# Shaping an antibody interface against ribosome hibernation promoting factor

The starting design is an antibody Fv modelled against bacterial ribosome hibernation promoting factor. Every structure and binding verdict here is computed from predicted complexes, and none is measured.

Target: MDIRIQAIHFDATEQLKAFIQKKLEKLTRFADDIQAAEVVLKVVKPEVSNNKEASIKLKVNGADFFVDKTGNSFEESVDLCIDVLKRKLEKHKEA

Starting design: VH: QVQLVQSGAEVKKPGASVKVSCKASGYTFTNQQINWMRQAPGQGLEWMGWILPRSGLITYADKFQGRVTFTLDTSISTAYMELSRLRSDDTAVYYCARPAQRIGGPGYAYWGQGTLVTVSS VL: DVVMTQSPLSLPVTLGQPASISCRSSQSLQDRVGSTYLHWYLQKPGQSPQLLIYLVSKRASGVPDRFSGSGSGTDFTLKISRVEAEDVGVYYCMQDSLDPDTFGQGTKLEIK

Structure prediction before any mutation:
Amino acid sequence: MDIRIQAIHFDATEQLKAFIQKKLEKLTRFADDIQAAEVVLKVVKPEVSNNKEASIKLKVNGADFFVDKTGNSFEESVDLCIDVLKRKLEKHKEA
Amino acid sequence: QVQLVQSGAEVKKPGASVKVSCKASGYTFTNQQINWMRQAPGQGLEWMGWILPRSGLITYADKFQGRVTFTLDTSISTAYMELSRLRSDDTAVYYCARPAQRIGGPGYAYWGQGTLVTVSS
Amino acid sequence: DVVMTQSPLSLPVTLGQPASISCRSSQSLQDRVGSTYLHWYLQKPGQSPQLLIYLVSKRASGVPDRFSGSGSGTDFTLKISRVEAEDVGVYYCMQDSLDPDTFGQGTKLEIK
């Protein structure tokens, strides 16, 4: 799985990048052919709480899966994305 | 057909190291985790960690951190587990396993045949 | 670590009778979107473990429908509606909802 992490208008820490990578690599338990993951981290509506958006696009043999979630931290938002992606992979039919 | 074939049984003395191989076939080796478990005689299963062949990323279970090393030879679709500073309580059958082949099938569906490692003085 | 506790540890059963195995986790295994990563394995004498049930209640390929799984949260059950001689072995529950993966201690099913 090729992983790209883009933080919009900030620098993601190495700890955050490692957290994201570990969470994404665990998705291999749910699908053989995950080719790539593109992660975009963005603060949305900076004047409010619960404004850490994570968007994740998975490229899986012949299909793309996309999710975005917003939480109080990027770690929380990524975790929410991962839980949704696990379920999408569980339900994906492949012949 | 997905198969995991492990190296043969080993007898070791305390303080030595052992290296168990797991040769994969029937799928694209770089696409899936290899997980390692062990089972002491008359005991249950214990997870040791995993390696992802594509990236070389590794997670070791805390209990084995510092004594276990996972490596790969992707040219022959083989994973290795090396356990160092062996003790008598490391006597166990060691297994490699991988998750189900298809999307939506978690759990370890494919297991190697097991490798008995006996540690005795 | 999530502790998985099975009961009973030894289960003698008469052929043709039902059997039930309990598995309890020290923490909820349900994730934020309602999925529960609880699996059951059968290890027949002298063999590697084989996947029996995944995601609490789904039967793995080739597993007879006399096997069923149920439960939620921290409490899970494997049932065999009519035990056959080929069902002898040790049954393990396992979770991979929370790091690290953990197994129950096993339930040995025997024909009495």

Antibody residues carry H: for the heavy chain or L: for the light chain and are numbered sequentially along each. Target residues have no prefix.

The Fv sits across two helical stretches of the target. On one, CDR-H2 rests against E25 and T28, while both chains surround R29: H:Q33, H:N35 and H:Y108 hydrogen-bond to it, and L:D96 and L:D101 pair with its charge. On the other, CDR-L1 and CDR-L2 cover the surface from L80 to E90. Each variant is built on, and compared with, the best design so far, called the parent.

## CDR-L1 and the surroundings of R29

L:R32->L, in CDR-L1, is a large predicted regression from the parent. The arginine lies against target L80, so leucine might seem a natural partner, yet the variant has no reliably placed complex. With acidic D83 nearby, this position may need a polar side chain.

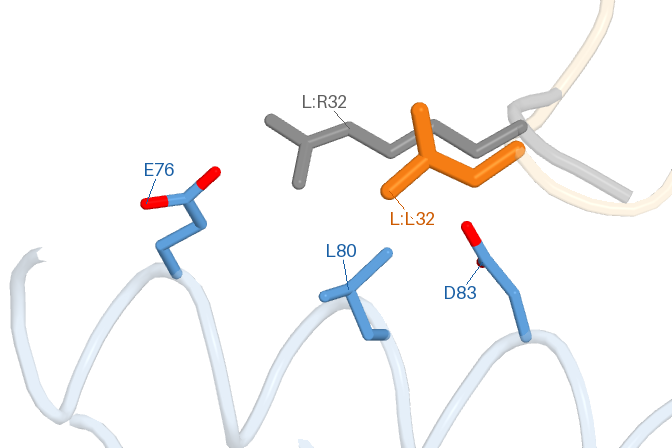
L:R32->L beside target E76, L80 and D83, with the old side chain in gray, the new one in orange and target residues in blue. Here and below, any dashes link polar atoms that lie close in one sampled model; a bond that most other predictions lack is treated as absent in the text.

With H:Y108->F, in CDR-H3, the modelled interaction benefits. Removing the hydroxyl replaces a hydrogen bond to R29 with packing against it, while L:Y37 stops packing against E90. R29 has several other polar partners, so a plain aromatic surface may serve it better than another hydroxyl. This mutation is carried forward.

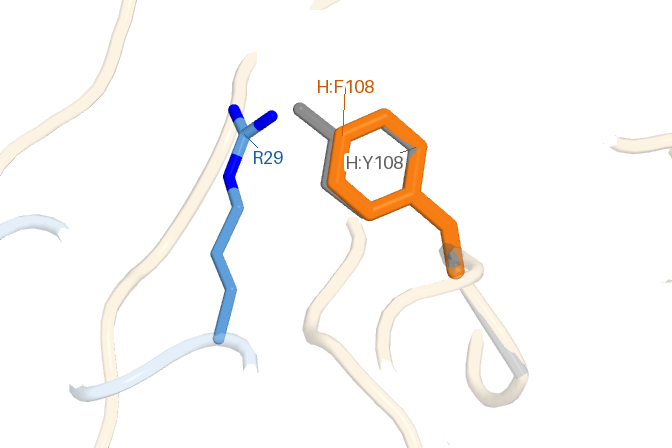
H:Y108->F beside target R29.

Predicted binding by the variant combining L:S35->R and L:D96->L trails that of the parent. In the parent, L:S35 in CDR-L1 hydrogen-bonds to R87 and E90, and L:D96 in CDR-L3 forms a salt bridge with R29. The variant's placement is uncertain. An arginine near R87 could be repelled, and leucine cannot offset the charge of R29, but the two effects cannot be separated.

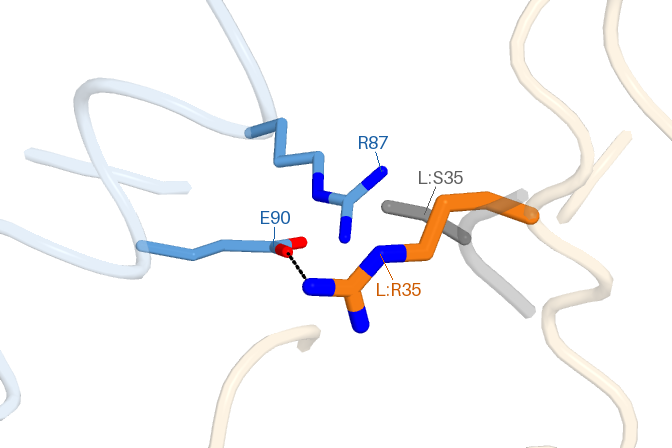
L:S35->R beside target R87 and E90.

## The heavy-chain loops and the D83 patch

For H:Q32->H together with H:L57->Y, computed binding is far weaker than the parent's. H:Q32 in CDR-H1 hydrogen-bonds to D32 and the T28 backbone, while H:L57 in CDR-H2 leans on Q21 and E25. No dependable pose emerges after the change. Histidine may miss those hydrogen bonds, or tyrosine may fit poorly against the helix.

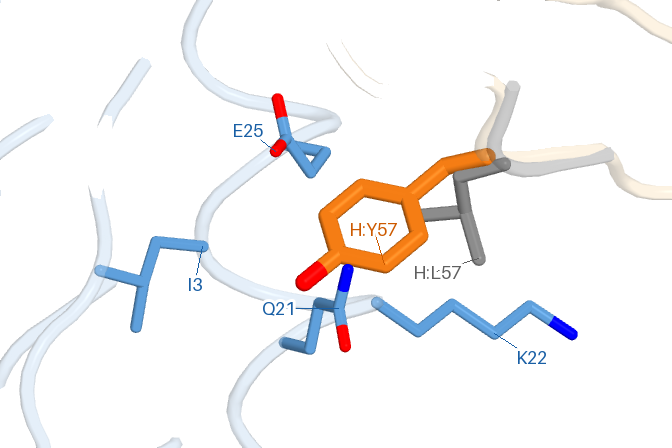
H:L57->Y near target Q21, K22 and E25, with the variant laid onto the parent's pose.

When it comes to L:V33->Q in CDR-L1, predicted binding gets worse. Valine nestles against D83 and R87, whereas the glutamine variant cannot be placed with confidence. Charged residues also offer carbon surfaces for packing, and a compact nonpolar side chain may suit those better than a long, flexible amide.

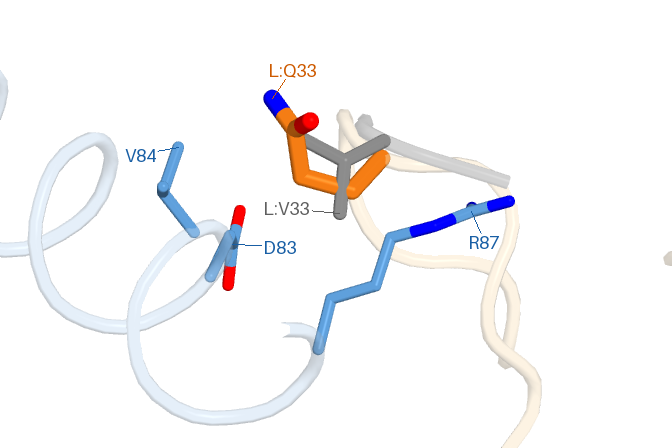
L:V33->Q beside target D83, V84 and R87.

Per the model, H:R98->Y with L:R32->S probably enhances recognition of the target by a wide margin. In CDR-H3, tyrosine gives up the salt bridge to D32 and finds no lasting contact. In CDR-L1, serine trades packing against L80 for side-chain and backbone hydrogen bonds to D83.

The effects spread: H:Q33 gains a hydrogen bond to the K26 backbone, and H:Q101 to the backbones of T28 and R29, while H:Q32 and L:Y37 lose their hydrogen bonds to the target. A small polar residue plausibly suits D83, but the heavy chain also resettles, so neither mutation earns the credit alone. Both are carried forward.

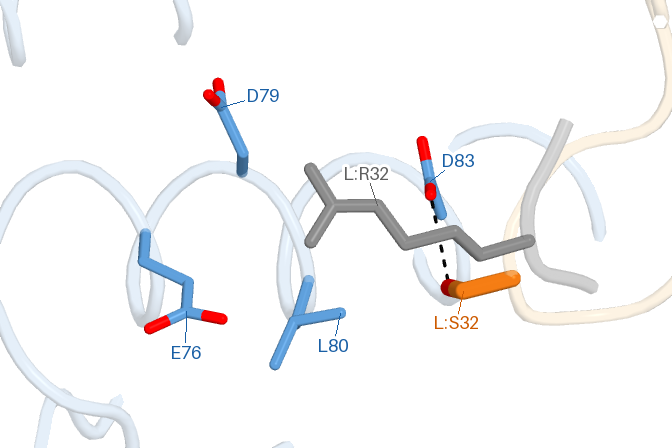
L:R32->S beside target E76, D79, L80 and D83.

## R29 and the outlying charges

H:N35->F, in CDR-H1, marks a steep predicted decline from the new parent. A hydrogen bond to R29 becomes ring packing. New contacts appear at M1 and K26, but H:W50 leaves E25, and the bonds from H:Q33 and H:Q101 to the K26 and R29 backbones disappear. The ring probably crowds a site suited to a small polar group.

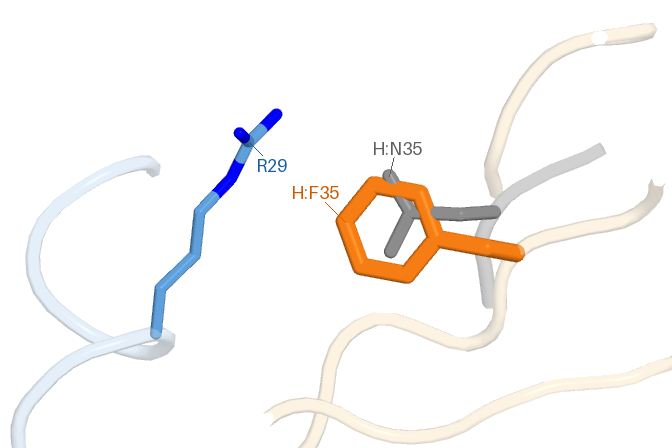
H:N35->F beside target R29.

The computed interaction suffers greatly with H:R54->L and L:K58->Y. In CDR-H2, arginine and leucine alike only graze M1. In CDR-L2, lysine forms salt bridges with E90 and E94, whereas tyrosine holds no stable contact. H:Q101 also loses some of its grip, though H:Q32 regains its bond to D32. Lost charge pairing is a likely cause, but this pair does not isolate it.

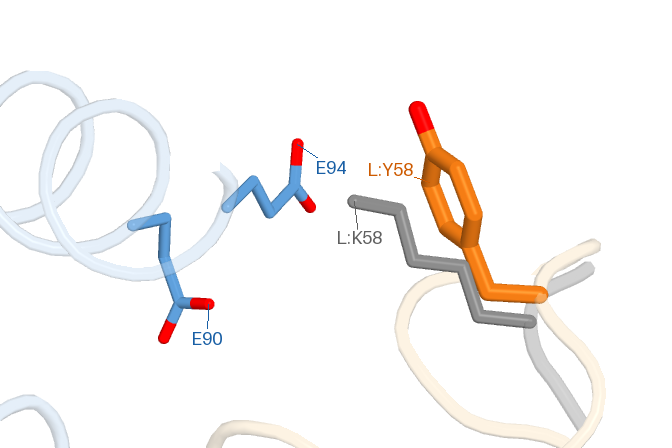
L:K58->Y beside target E90 and E94.

Predicted binding by the L:D99->N variant falls far behind the parent's. This CDR-L3 aspartate pairs with K23 and K26, while asparagine engages neither consistently, and some heavy-chain contacts along that helix also go. Because the two side chains are nearly the same size, the negative charge appears to be what matters.

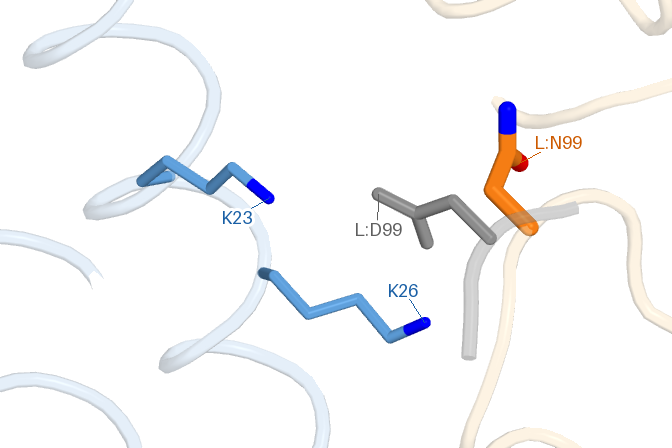
L:D99->N beside target K23 and K26.

For L:K58->N alone, binding is expected to be weaker than the parent's. The salt bridges to E90 and E94 vanish without replacement, as do the H:L52 contact with E25 and the H:Q33 bond to the K26 backbone. Read alongside the tyrosine variant, this suggests that the acidic patch favors a long, positively charged partner.

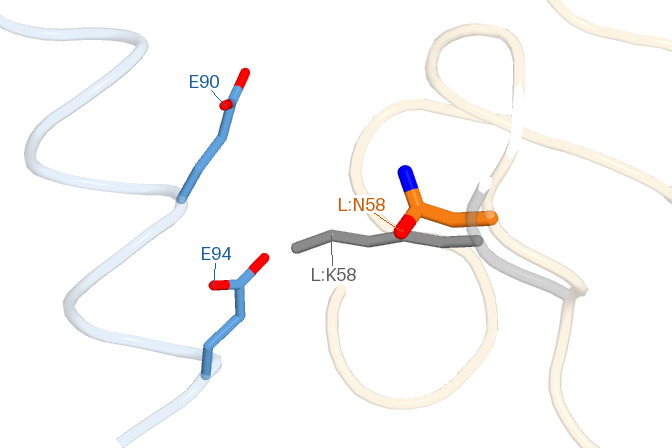
L:K58->N beside target E90 and E94.

## CDR-H2 along Q21 and K22

With H:L57->V, modelled binding stays about where it is. Valine touches Q21 and E25 just as leucine does, so the smaller nonpolar group seems to do the same job. The parent keeps leucine.

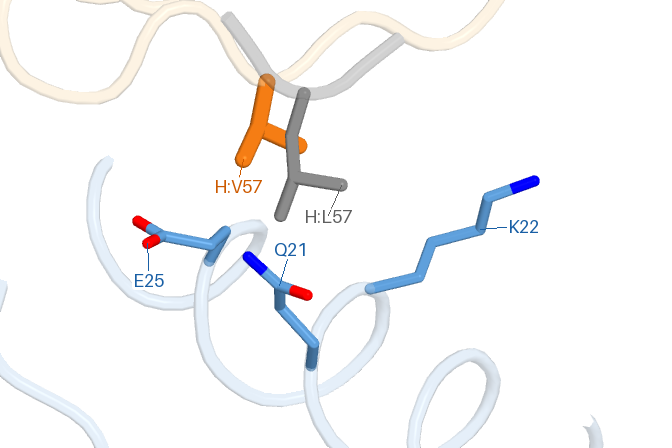
H:L57->V beside target Q21, K22 and E25.

Per the model, H:T59->W probably leaves recognition intact. Threonine and tryptophan both rest against K22, and the much larger ring finds no additional partner. The position appears to tolerate bulk without rewarding it, and threonine stays.

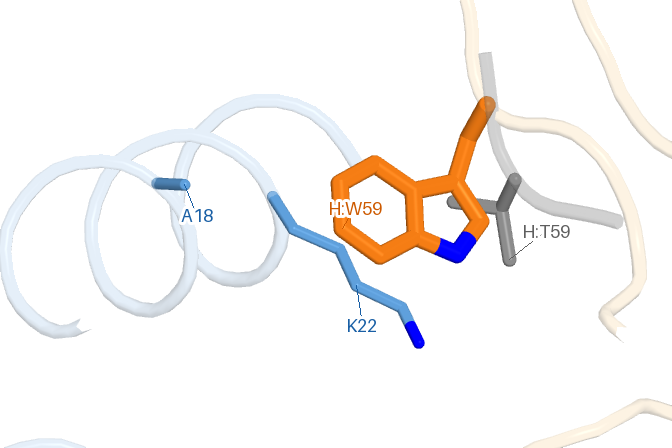
H:T59->W beside target A18 and K22.

## Side chains facing the two helical stretches

L:D31->Y, in CDR-L1, is a major predicted setback. The aspartate sits against D83, like charge beside like charge, so replacing it looks attractive. Yet the tyrosine variant yields no trustworthy pose. The ring may be too bulky, but the contacts do not explain the result.

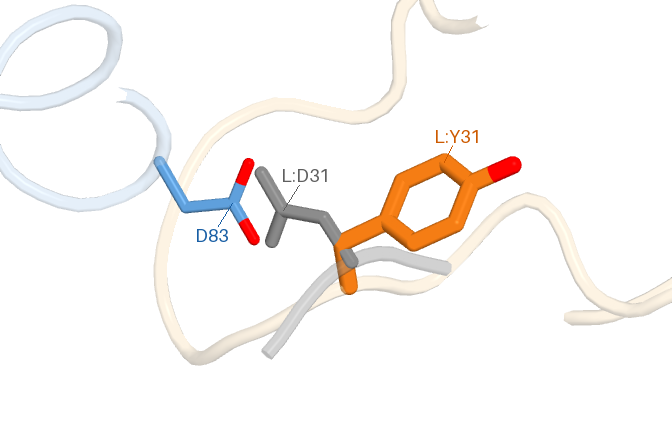
L:D31->Y near target D83, with the variant laid onto the parent's pose.

With H:N35->V, the predicted interaction suffers badly. Valine loses the hydrogen bond to R29 and makes no steady contact of its own. H:Q33, H:Q101 and H:P106 also lose contacts around K26 and R29, although L:Y37 recovers E90. Since a small and a large nonpolar replacement both fare poorly, asparagine's hydrogen bonding probably matters beyond its size.

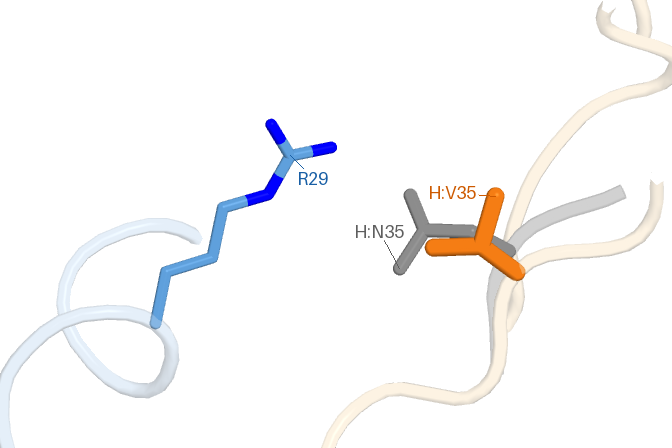
H:N35->V beside target R29.

Computed binding by the H:L57->F variant surpasses the parent's. The ring keeps leucine's contacts with Q21 and E25 and reaches K22 as well. Nearby, H:S55 gains a hydrogen bond to E25 and H:Q33 packs against T28, while H:L52 leaves E25. A broad nonpolar face may cover these long side chains better than leucine or valine can. The earlier tyrosine variant differs in its hydroxyl, its accompanying mutation and its parent, so it does not rule out a ring here. Phenylalanine is carried forward.

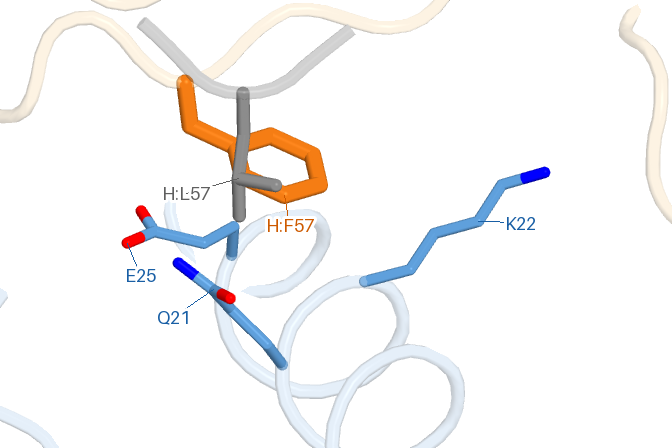
H:L57->F beside target Q21, K22 and E25.

For H:P99->Y, in CDR-H3, predicted binding is on par with the parent's. Either residue lies against R29. Contacts gained at D32 and E90 seem to balance others lost at T28, R29 and F30, and proline stays.

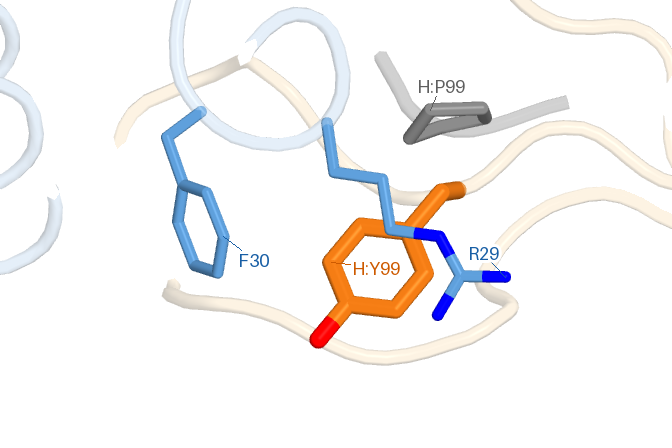
H:P99->Y beside target R29 and F30.

## The whole interface

The best design carries H:L57->F, H:R98->Y, H:Y108->F and L:R32->S. Its interface is confidently modelled, and its predicted binding is far better than that of the starting design.

Final design: VH: QVQLVQSGAEVKKPGASVKVSCKASGYTFTNQQINWMRQAPGQGLEWMGWILPRSGFITYADKFQGRVTFTLDTSISTAYMELSRLRSDDTAVYYCAYPAQRIGGPGFAYWGQGTLVTVSS VL: DVVMTQSPLSLPVTLGQPASISCRSSQSLQDSVGSTYLHWYLQKPGQSPQLLIYLVSKRASGVPDRFSGSGSGTDFTLKISRVEAEDVGVYYCMQDSLDPDTFGQGTKLEIK

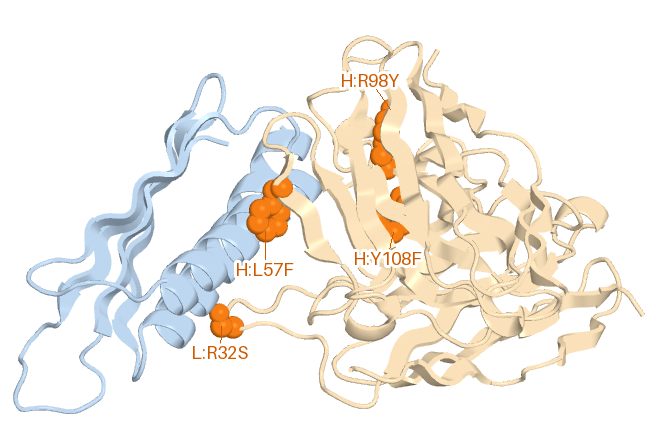
The whole final complex, with the target in pale blue, the antibody in pale orange and the side chains that differ from the start as orange spheres.

The predictions favor a binder that encloses R29 with mixed chemistry: hydrogen bonds from H:Q33 and H:N35, negative charges at L:D96 and L:D101, and a nonpolar ring at H:F108, with H:Q101 holding the adjoining backbone. Farther out they favor complementary charges, with an acid at L:D99 for K23 and K26 and a base at L:K58 near E94.

Along the helices, they favor phenylalanine at H:57 over Q21, K22 and E25, and compact valine at L:33. Serine at L:32 supplies hydrogen bonds to D83, though its predicted benefit is seen only together with H:Y98. They disfavor neutralizing L:D99 or L:K58, making H:N35 nonpolar, and placing tyrosine at L:31, leucine at L:32 or glutamine at L:33.